# Side-chain replacements in a nanobody designed against a PIN domain-containing protein

The target was a PIN domain-containing protein from the TACK group.

Target sequence: MLEDRYIILDTSFLMALSEKKSISLDDLFRLYPKAKLVTTKSVISEIKGHLDGKRRSQARISLEIVERYNIGIFEDYDGSADEDVLKLSKELGKGAVVVTFDLELKERLLDLGIPVIYLRAGKKLVFEDPLRLSKED

Starting nanobody, numbered sequentially along the chain: DVQLQESGGGLVQAGGSLRLSCAASGSNVDDFPMGWWRQAPGKEREFVARIITGVGTELADSVKGRFTISIDSAENTLALQMNRLKPEDTAVYYCFALDNRRYWGQGTQVTVSS

Predicted structure:
């Protein structure tokens, strides 16, 4: 029943997949084997904004990953990437988990009672549910 | 494109019941998150109930134990059963679908008299 979760991917996570050997999309499927991986159009736009900069290799790889894995894109959000991730998570309710490496976004999500997957000590994905400490699916 | 049409609203005395229905076209109700939101005069639209096939249902604290959300896949409809209604439940009720875009019905008025 709870195996079908929406995992919302933010810019920081997607950009890091090309850089960090210790993380992969498979790590998310170990936590939620039937997860639906999704993001927002604003996250995609933010990644595209890096195509002309120093992080263009990470941005290019991130966009290829989104396409290759058929990551769903929610289009009807017109705020910042962070605001849109927050709004989508609230609209999905208990069906949502957000993956982010951005400490400020993580704190905002936890303050709003939204579960987060984040990177601990630069090495390991960790799940935190602010409404249920140490909750396991 | 998804089209949503609500029905079943009306006037009811406190303690009574109503059943709202939302007919969906252009997509299957099983394929995406669906729910009900409501808006009382002078207030922001607020969450009432949500159903996501494969995940489950969720109800706002203010309606838990009184409201039930369900899907009829054969009729392609979403329903909200509203029991033990209170004057505080008076609002326009909107069907909501999240299928890569946000879709809203036009709303149906529920009025609960004391």

All structures and binding outcomes came from computed predictions, not from measurements.

## The surface around target Tyr6 and Asp4

The first design combined P33G and F96L. Binder Pro33, in CDR1, had packed against target Tyr6 and Leu92, while binder Phe96 had only grazed target Glu91. According to the structural model, the pair decreased binding relative to the starting nanobody, which remained the current lead. Gly33 kept only a faint contact with Tyr6 and Leu96 made no steady contact, although binder Trp37 now rested against Glu91. Losing the proline ring probably cost nonpolar packing, but the two replacements were not separated.

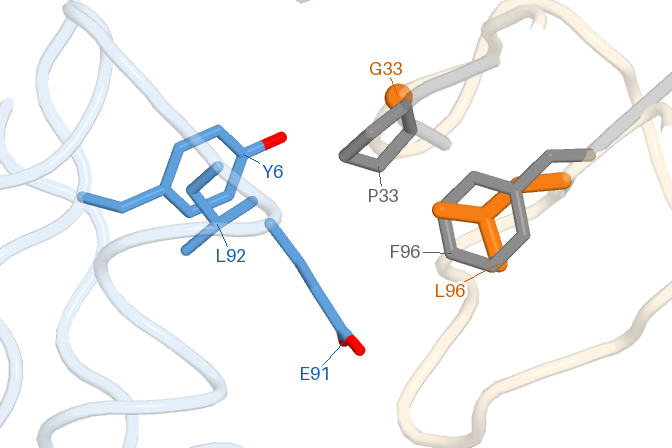
P33G and F96L near target Tyr6, Glu91 and Leu92, with old side chains in gray, new ones in orange and target residues in blue. The close-ups each come from a single predicted structure, whose polar contacts are dashed; the text counts only contacts that most of the models share.

G54P altered a CDR2 glycine that had brushed target Asp4. The prediction was that adding it should make binding no different, and it was not retained. Pro54 packed against Asp4, but a nonpolar ring may have had little to gain from a charged loop residue.

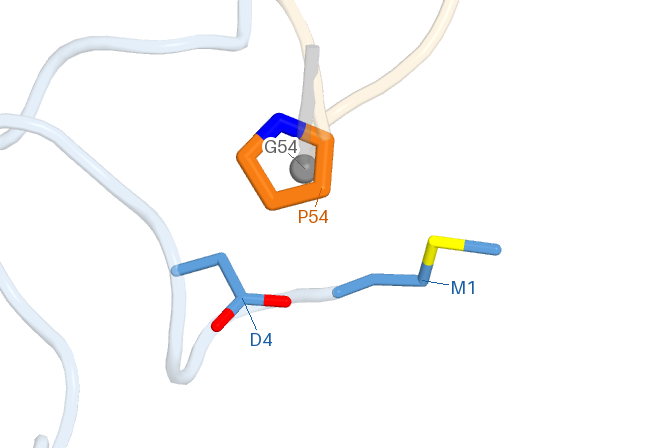
G54P beside target Met1 and Asp4.

## Contacts with the target's Glu75 loop and Glu91 helix

The next design paired T57W with F96Y. Binder Thr57, in CDR2, had no steady target contact, and Phe96 lay at the edge of target Glu91. In the model, the pair seemed to hurt binding severely. No reliable complex was obtained, and the small original contacts did not explain why.

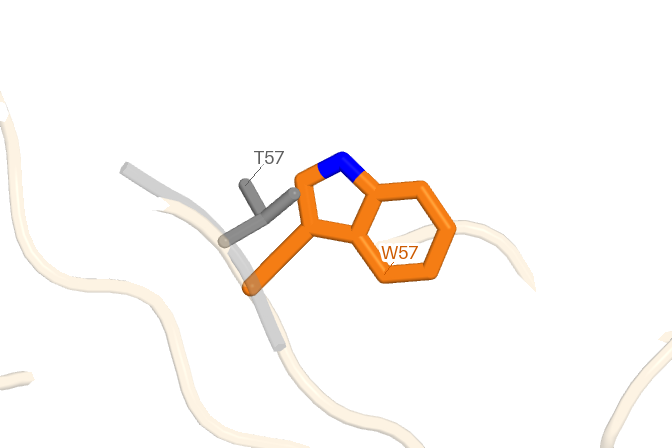
T57W, with no target residue near enough to be drawn.

T57S was then combined with R102S. Unlike Thr57, binder Arg102 in CDR3 was well engaged: it hydrogen-bonded with target Asp76, packed against Tyr77 and formed a salt bridge with Glu91, despite lying near the like-charged Lys87. Computationally, this design bound very unfavorably compared with the current lead, and it could not be placed with confidence. Serine was probably too short to replace the arginine's side-chain contacts, though T57S may have contributed.

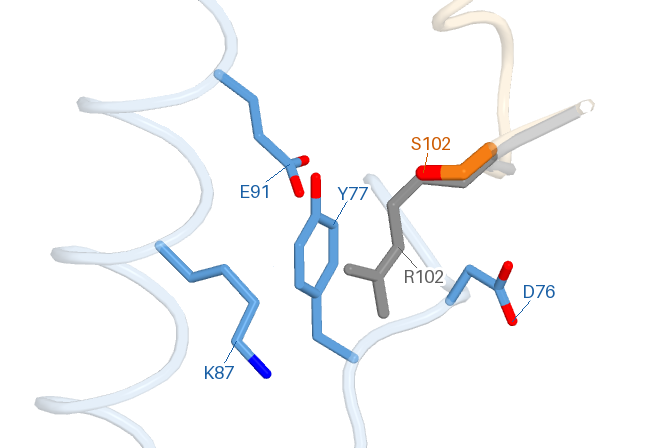
R102S, overlaid on the lead's pose, with target Asp76, Tyr77, Lys87 and Glu91.

Another design joined R50K to F96L. Binder Arg50, in CDR2, had hydrogen-bonded to the backbone of target Lys90 and Glu91 and packed against Leu92, all in a helix, while Phe96 made only its marginal Glu91 contact. From what the model said, the pair likely diminished binding by a wide margin. The binding mode became uncertain. Because F96L had earlier appeared in a design that still docked, suspicion fell on R50K.

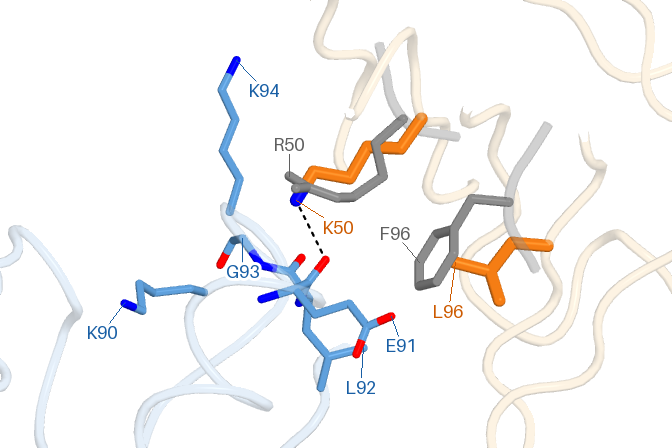
R50K and F96L with target residues Lys90 to Lys94.

L98K and R102Y changed CDR3 together. Binder Leu98 had packed against target Phe74 and Leu92, and Arg102 had spanned Asp76, Tyr77 and Glu91. The pair was a large predicted loss for binding and gave no dependable pose. Placing a charge against nonpolar residues and removing a salt bridge were both plausible causes.

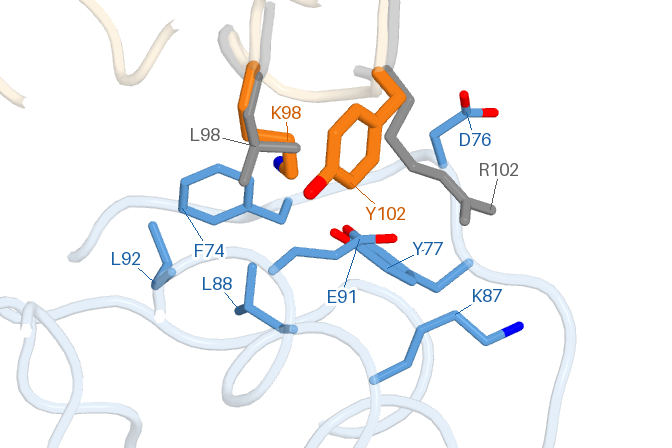
L98K and R102Y, overlaid on the lead's pose, near target Phe74, Asp76, Tyr77, Glu91 and Leu92.

P33M and R102M put methionine in place of the binder proline on target Tyr6 and Leu92 and the arginine paired with Glu91. According to the structural model, they sharply decreased binding. No clear arrangement emerged. Methionine approaches arginine in length but cannot form a salt bridge, which may have mattered, as may the loss of the rigid proline.

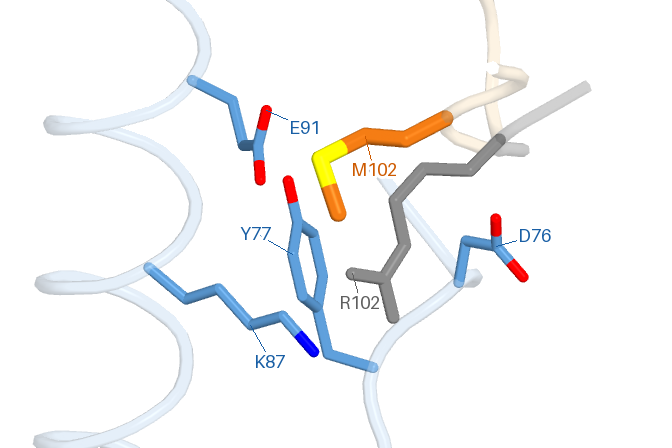
R102M with target Asp76, Tyr77, Lys87 and Glu91.

R50K was next tested alone, replacing the binder arginine that held the backbone of target Lys90 and Glu91. The model indicated that adding it should make binding much weaker. The complex was again poorly defined, so this replacement was sufficient to unsettle the starting design. Lysine kept the positive charge, which suggested that arginine's longer reach and broad, hydrogen-bonding guanidinium group were what counted.

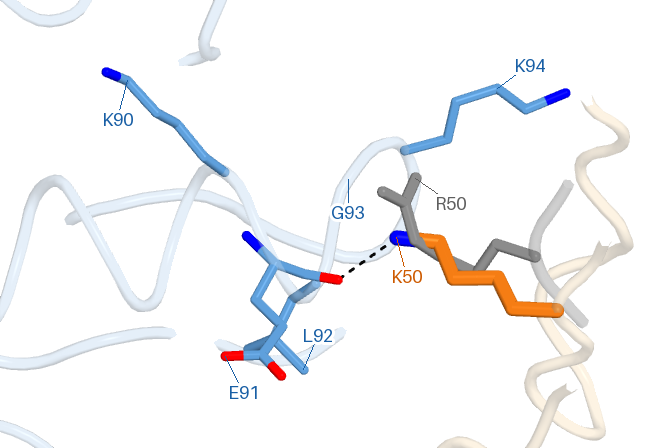
R50K beside target residues Lys90 to Lys94.

R50Q was paired with R101Y. Binder Arg50 had contacted the target helix, and Arg101 in CDR3 had formed a salt bridge with target Glu75 and packed against Asp76. The pair seemed to hurt modelled binding greatly, leaving no trustworthy pose. Glutamine may have fallen short of the helix backbone, and tyrosine offered no countercharge to the acidic loop. Their shares could not be distinguished.

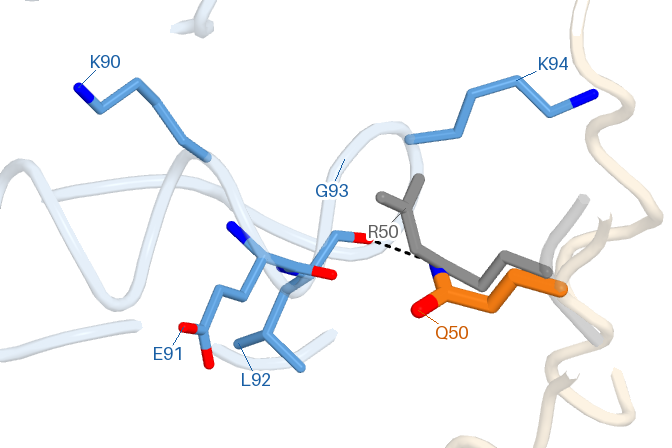
R50Q beside target residues Lys90 to Lys94.

R101P and R102P replaced the neighboring binder arginines that paired with target Glu75 and Glu91, respectively. Computationally, this design bound far less favorably than the current lead, and its position on the target was unresolved. Besides removing the charges, proline restricts the backbone and lacks an amide hydrogen, so the loop may have been unable to align with target Asp76.

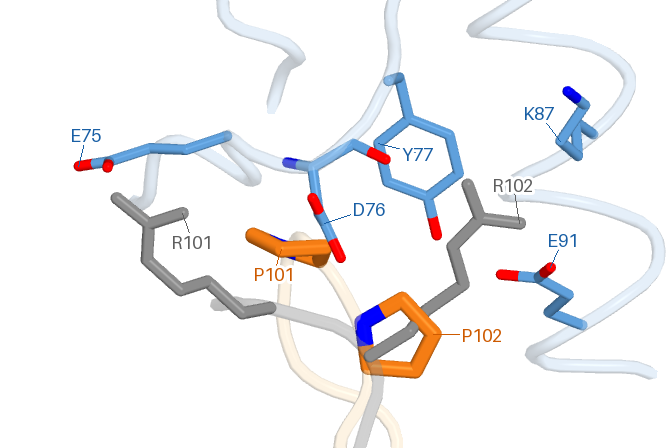
R101P and R102P, overlaid on the lead's pose, with target Glu75, Asp76, Tyr77, Lys87 and Glu91.

R102W alone exchanged the binder arginine contacting target Asp76, Tyr77 and Glu91 for a large aromatic residue. From what the model said, it likely diminished binding substantially. No convincing complex formed, suggesting that the starting interface depended on Arg102, perhaps through its salt bridge. The starting nanobody was still the current lead.

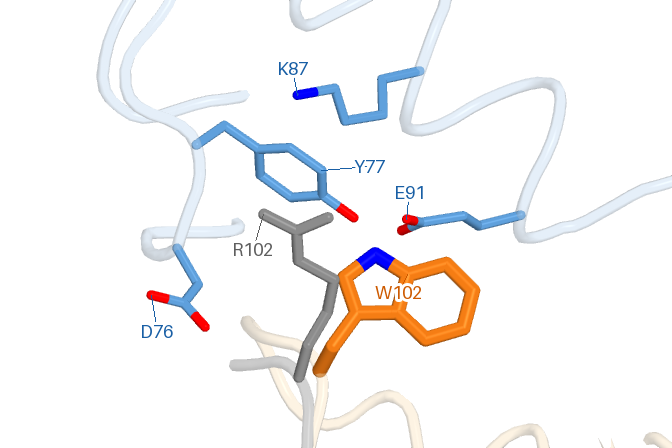
R102W, overlaid on the lead's pose, with target Asp76, Tyr77, Lys87 and Glu91.

## CDR3 and CDR1 along the target strands

The following design combined N100Y with R102W. Binder Asn100 had made only a backbone-to-backbone hydrogen bond with target Glu75, while Arg102 had contacted Asp76, Tyr77 and Glu91. The pair was a predicted gain for binding and became the current lead.

Tyr100 kept the backbone bond and laid its ring against target Val38, Gly72, Ile73 and Phe74, a largely nonpolar strand surface. Trp102 made a backbone hydrogen bond to Asp76, packed against Asp76 and Glu91, and hydrogen-bonded to Tyr77. Elsewhere, binder Asp31 gained a backbone hydrogen bond to target Lys36, and Arg101 traded its Glu75 salt bridge for packing. Binder Arg50 lost its bond to Lys90, and Leu98 lost contact with Leu92.

Only N100Y distinguished this design from the preceding one, so the tyrosine probably supplied an anchor that made Arg102 dispensable. Whether Trp102 helped or was merely tolerated remained unknown.

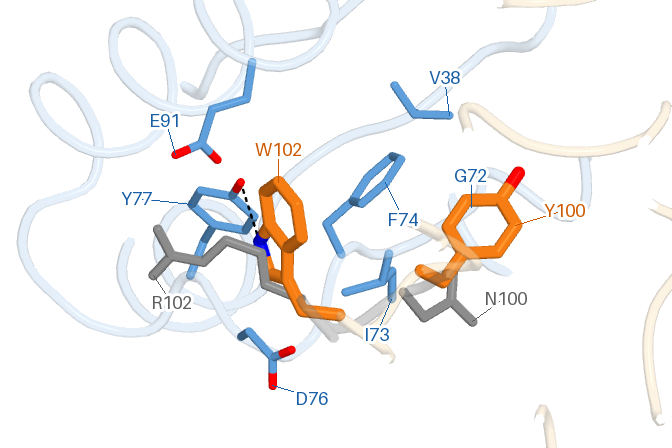
N100Y and R102W with target Val38, Gly72, Ile73, Phe74, Asp76, Tyr77 and Glu91.

F32H replaced a CDR1 phenylalanine that had only skimmed target Tyr6. According to the structural model, it increased binding, and it was carried into the current lead. His32 touched Tyr6 just as lightly, so the contacts did not account for the gain.

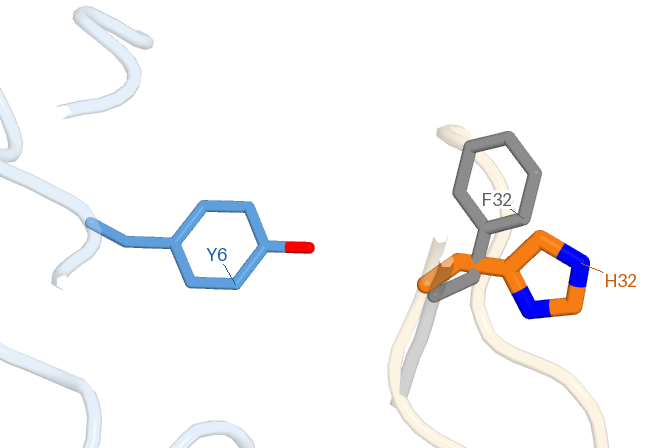
F32H next to target Tyr6.

## The interface around target Lys94

R50K was revisited together with V55I. In the current lead, binder Arg50 hydrogen-bonded to the backbone of target Glu91 and packed against Glu91 and Leu92, while Val55 lay against Asp4, Lys94 and Gly95. Adding the pair was expected to make binding weaker, and it was dropped. This time the complex held with Lys50, which kept the hydrogen bond but lost the packing. Ile55 retained the valine's contacts and also reached Tyr6. The lost packing was a plausible cause, consistent with the earlier R50K result, but V55I was never assessed separately.

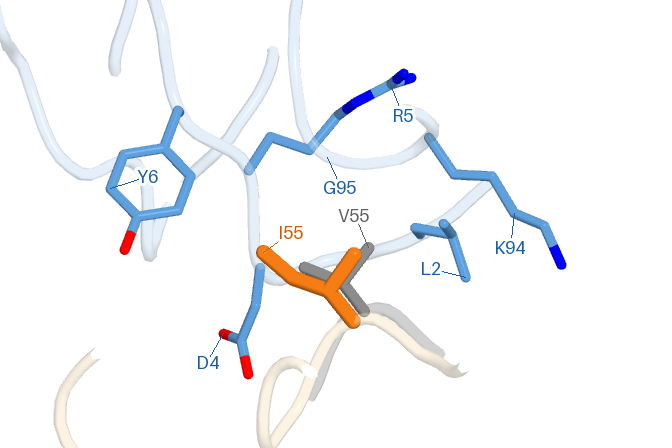
V55I with target Asp4, Tyr6, Lys94 and Gly95.

D30N was combined with T57S. Binder Asp30, in CDR1, had no steady target contact, whereas Thr57 by now made a backbone hydrogen bond to target Lys94. In the model, the pair seemed to help binding, and both replacements entered the current lead. Asn30 still made no steady contact and Ser57 only grazed Lys94, so no new interaction explained the result. Removing a negative charge near a partly acidic surface might have helped, but neither replacement could be credited alone.

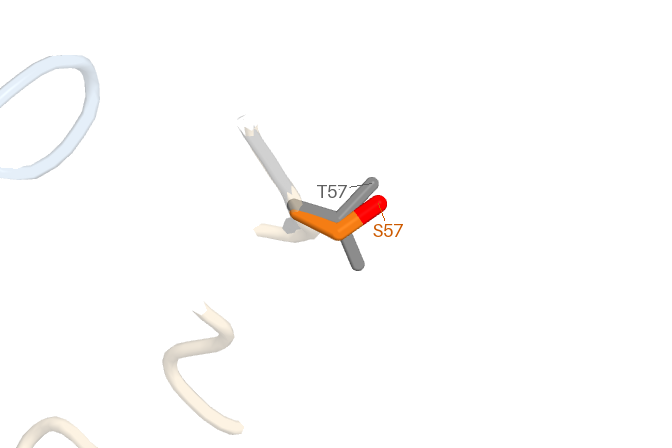
T57S, with no target residue within drawing range.

## The strand surface at target Phe74

Y100I replaced the binder tyrosine that covered target Val38, Gly72, Ile73 and Phe74 and shared a backbone bond with Glu75. Computationally, the design bound much less favorably than the current lead and was set aside. Ile100 kept the backbone bond but packed only against Gly72, and binder Arg101 lost the packing and salt bridge it had by then with target Asp76. Hydrophobicity alone appeared insufficient, as the short, branched side chain could not cover the same area as the ring.

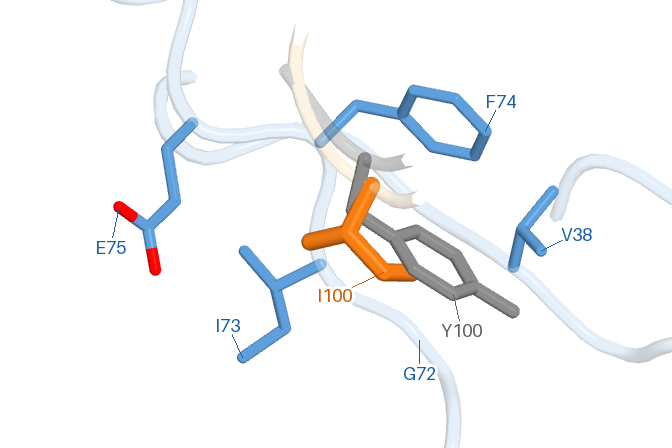
Y100I with target Val38, Gly72, Ile73, Phe74 and Glu75.

Y100E put a carboxylate in place of the same ring on target Val38 and Gly72 to Phe74. From what the model said, it likely diminished binding severely, and it was not kept. The nanobody had no well-defined placement. Glutamate presumably gave up the aromatic packing while bringing negative charge to a nonpolar patch near target Glu75.

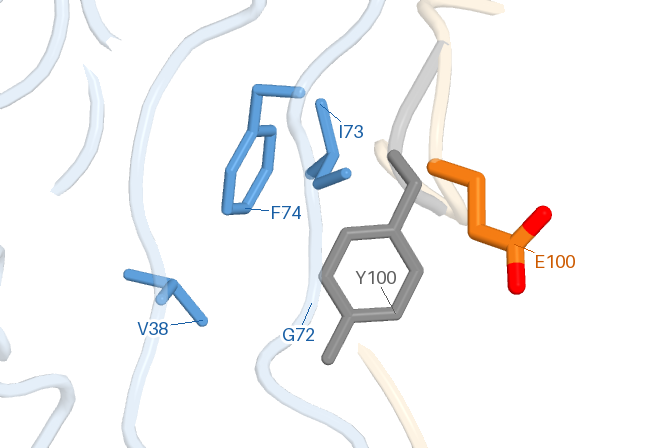
Y100E, overlaid on the lead's pose, with target Val38, Gly72, Ile73 and Phe74.

## CDR2 against the target backbone

E58V replaced the binder glutamate that hydrogen-bonded to the backbone of target Lys94. It was a large predicted loss for binding, and the current lead stood. Val58 made no steady contact, and binder Arg50 no longer packed against target Leu92. Valine's side chain cannot accept a hydrogen bond, and the glutamate may also have helped to position Arg50.

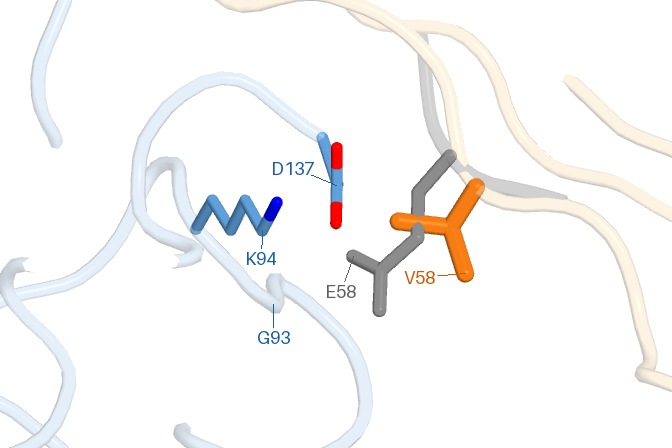
E58V near target Gly93, Lys94 and Asp137.

## The resulting design and the target's preferences

The best design carried D30N, F32H, T57S, N100Y and R102W. It was predicted to bind far better than the starting nanobody, with a confidently modelled interface.

Final sequence: DVQLQESGGGLVQAGGSLRLSCAASGSNVNDHPMGWWRQAPGKEREFVARIITGVGSELADSVKGRFTISIDSAENTLALQMNRLKPEDTAVYYCFALDYRWYWGQGTQVTVSS

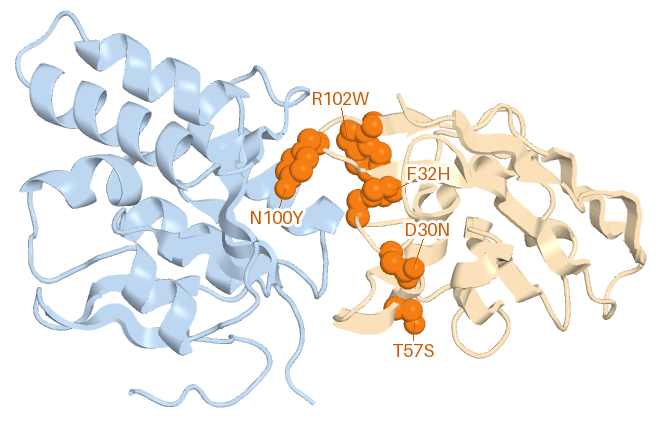
The whole final complex, with the target in pale blue, the binder in pale orange and side chains that differ from the start as orange spheres.

The predictions favored a broad aromatic side chain at binder position 100, covering target Val38 and Gly72 to Phe74 while its backbone paired with Glu75. They also favored arginine at position 50 against the helix at target Glu91 and Leu92, and glutamate at position 58 to reach the Lys94 backbone. Binder position 102 depended on context: every design lacking its arginine fared poorly while position 100 was asparagine, yet tryptophan fitted alongside Tyr100.

Supporting contacts came from binder Pro33 on target Tyr6, Leu98 on Phe74, Val55 near Asp4 and Gly95, Asp31 at Lys36, and Arg101 at the acidic Glu75 and Asp76. None of these positions was varied alone. His32 and the pairing of Asn30 with Ser57 were favored without a clear structural reason.

The models argued against isoleucine or glutamate at binder position 100, lysine at 50 and valine at 58. Evidence from paired replacements also counted against charge at 98, glycine at 33 and prolines at 101 and 102.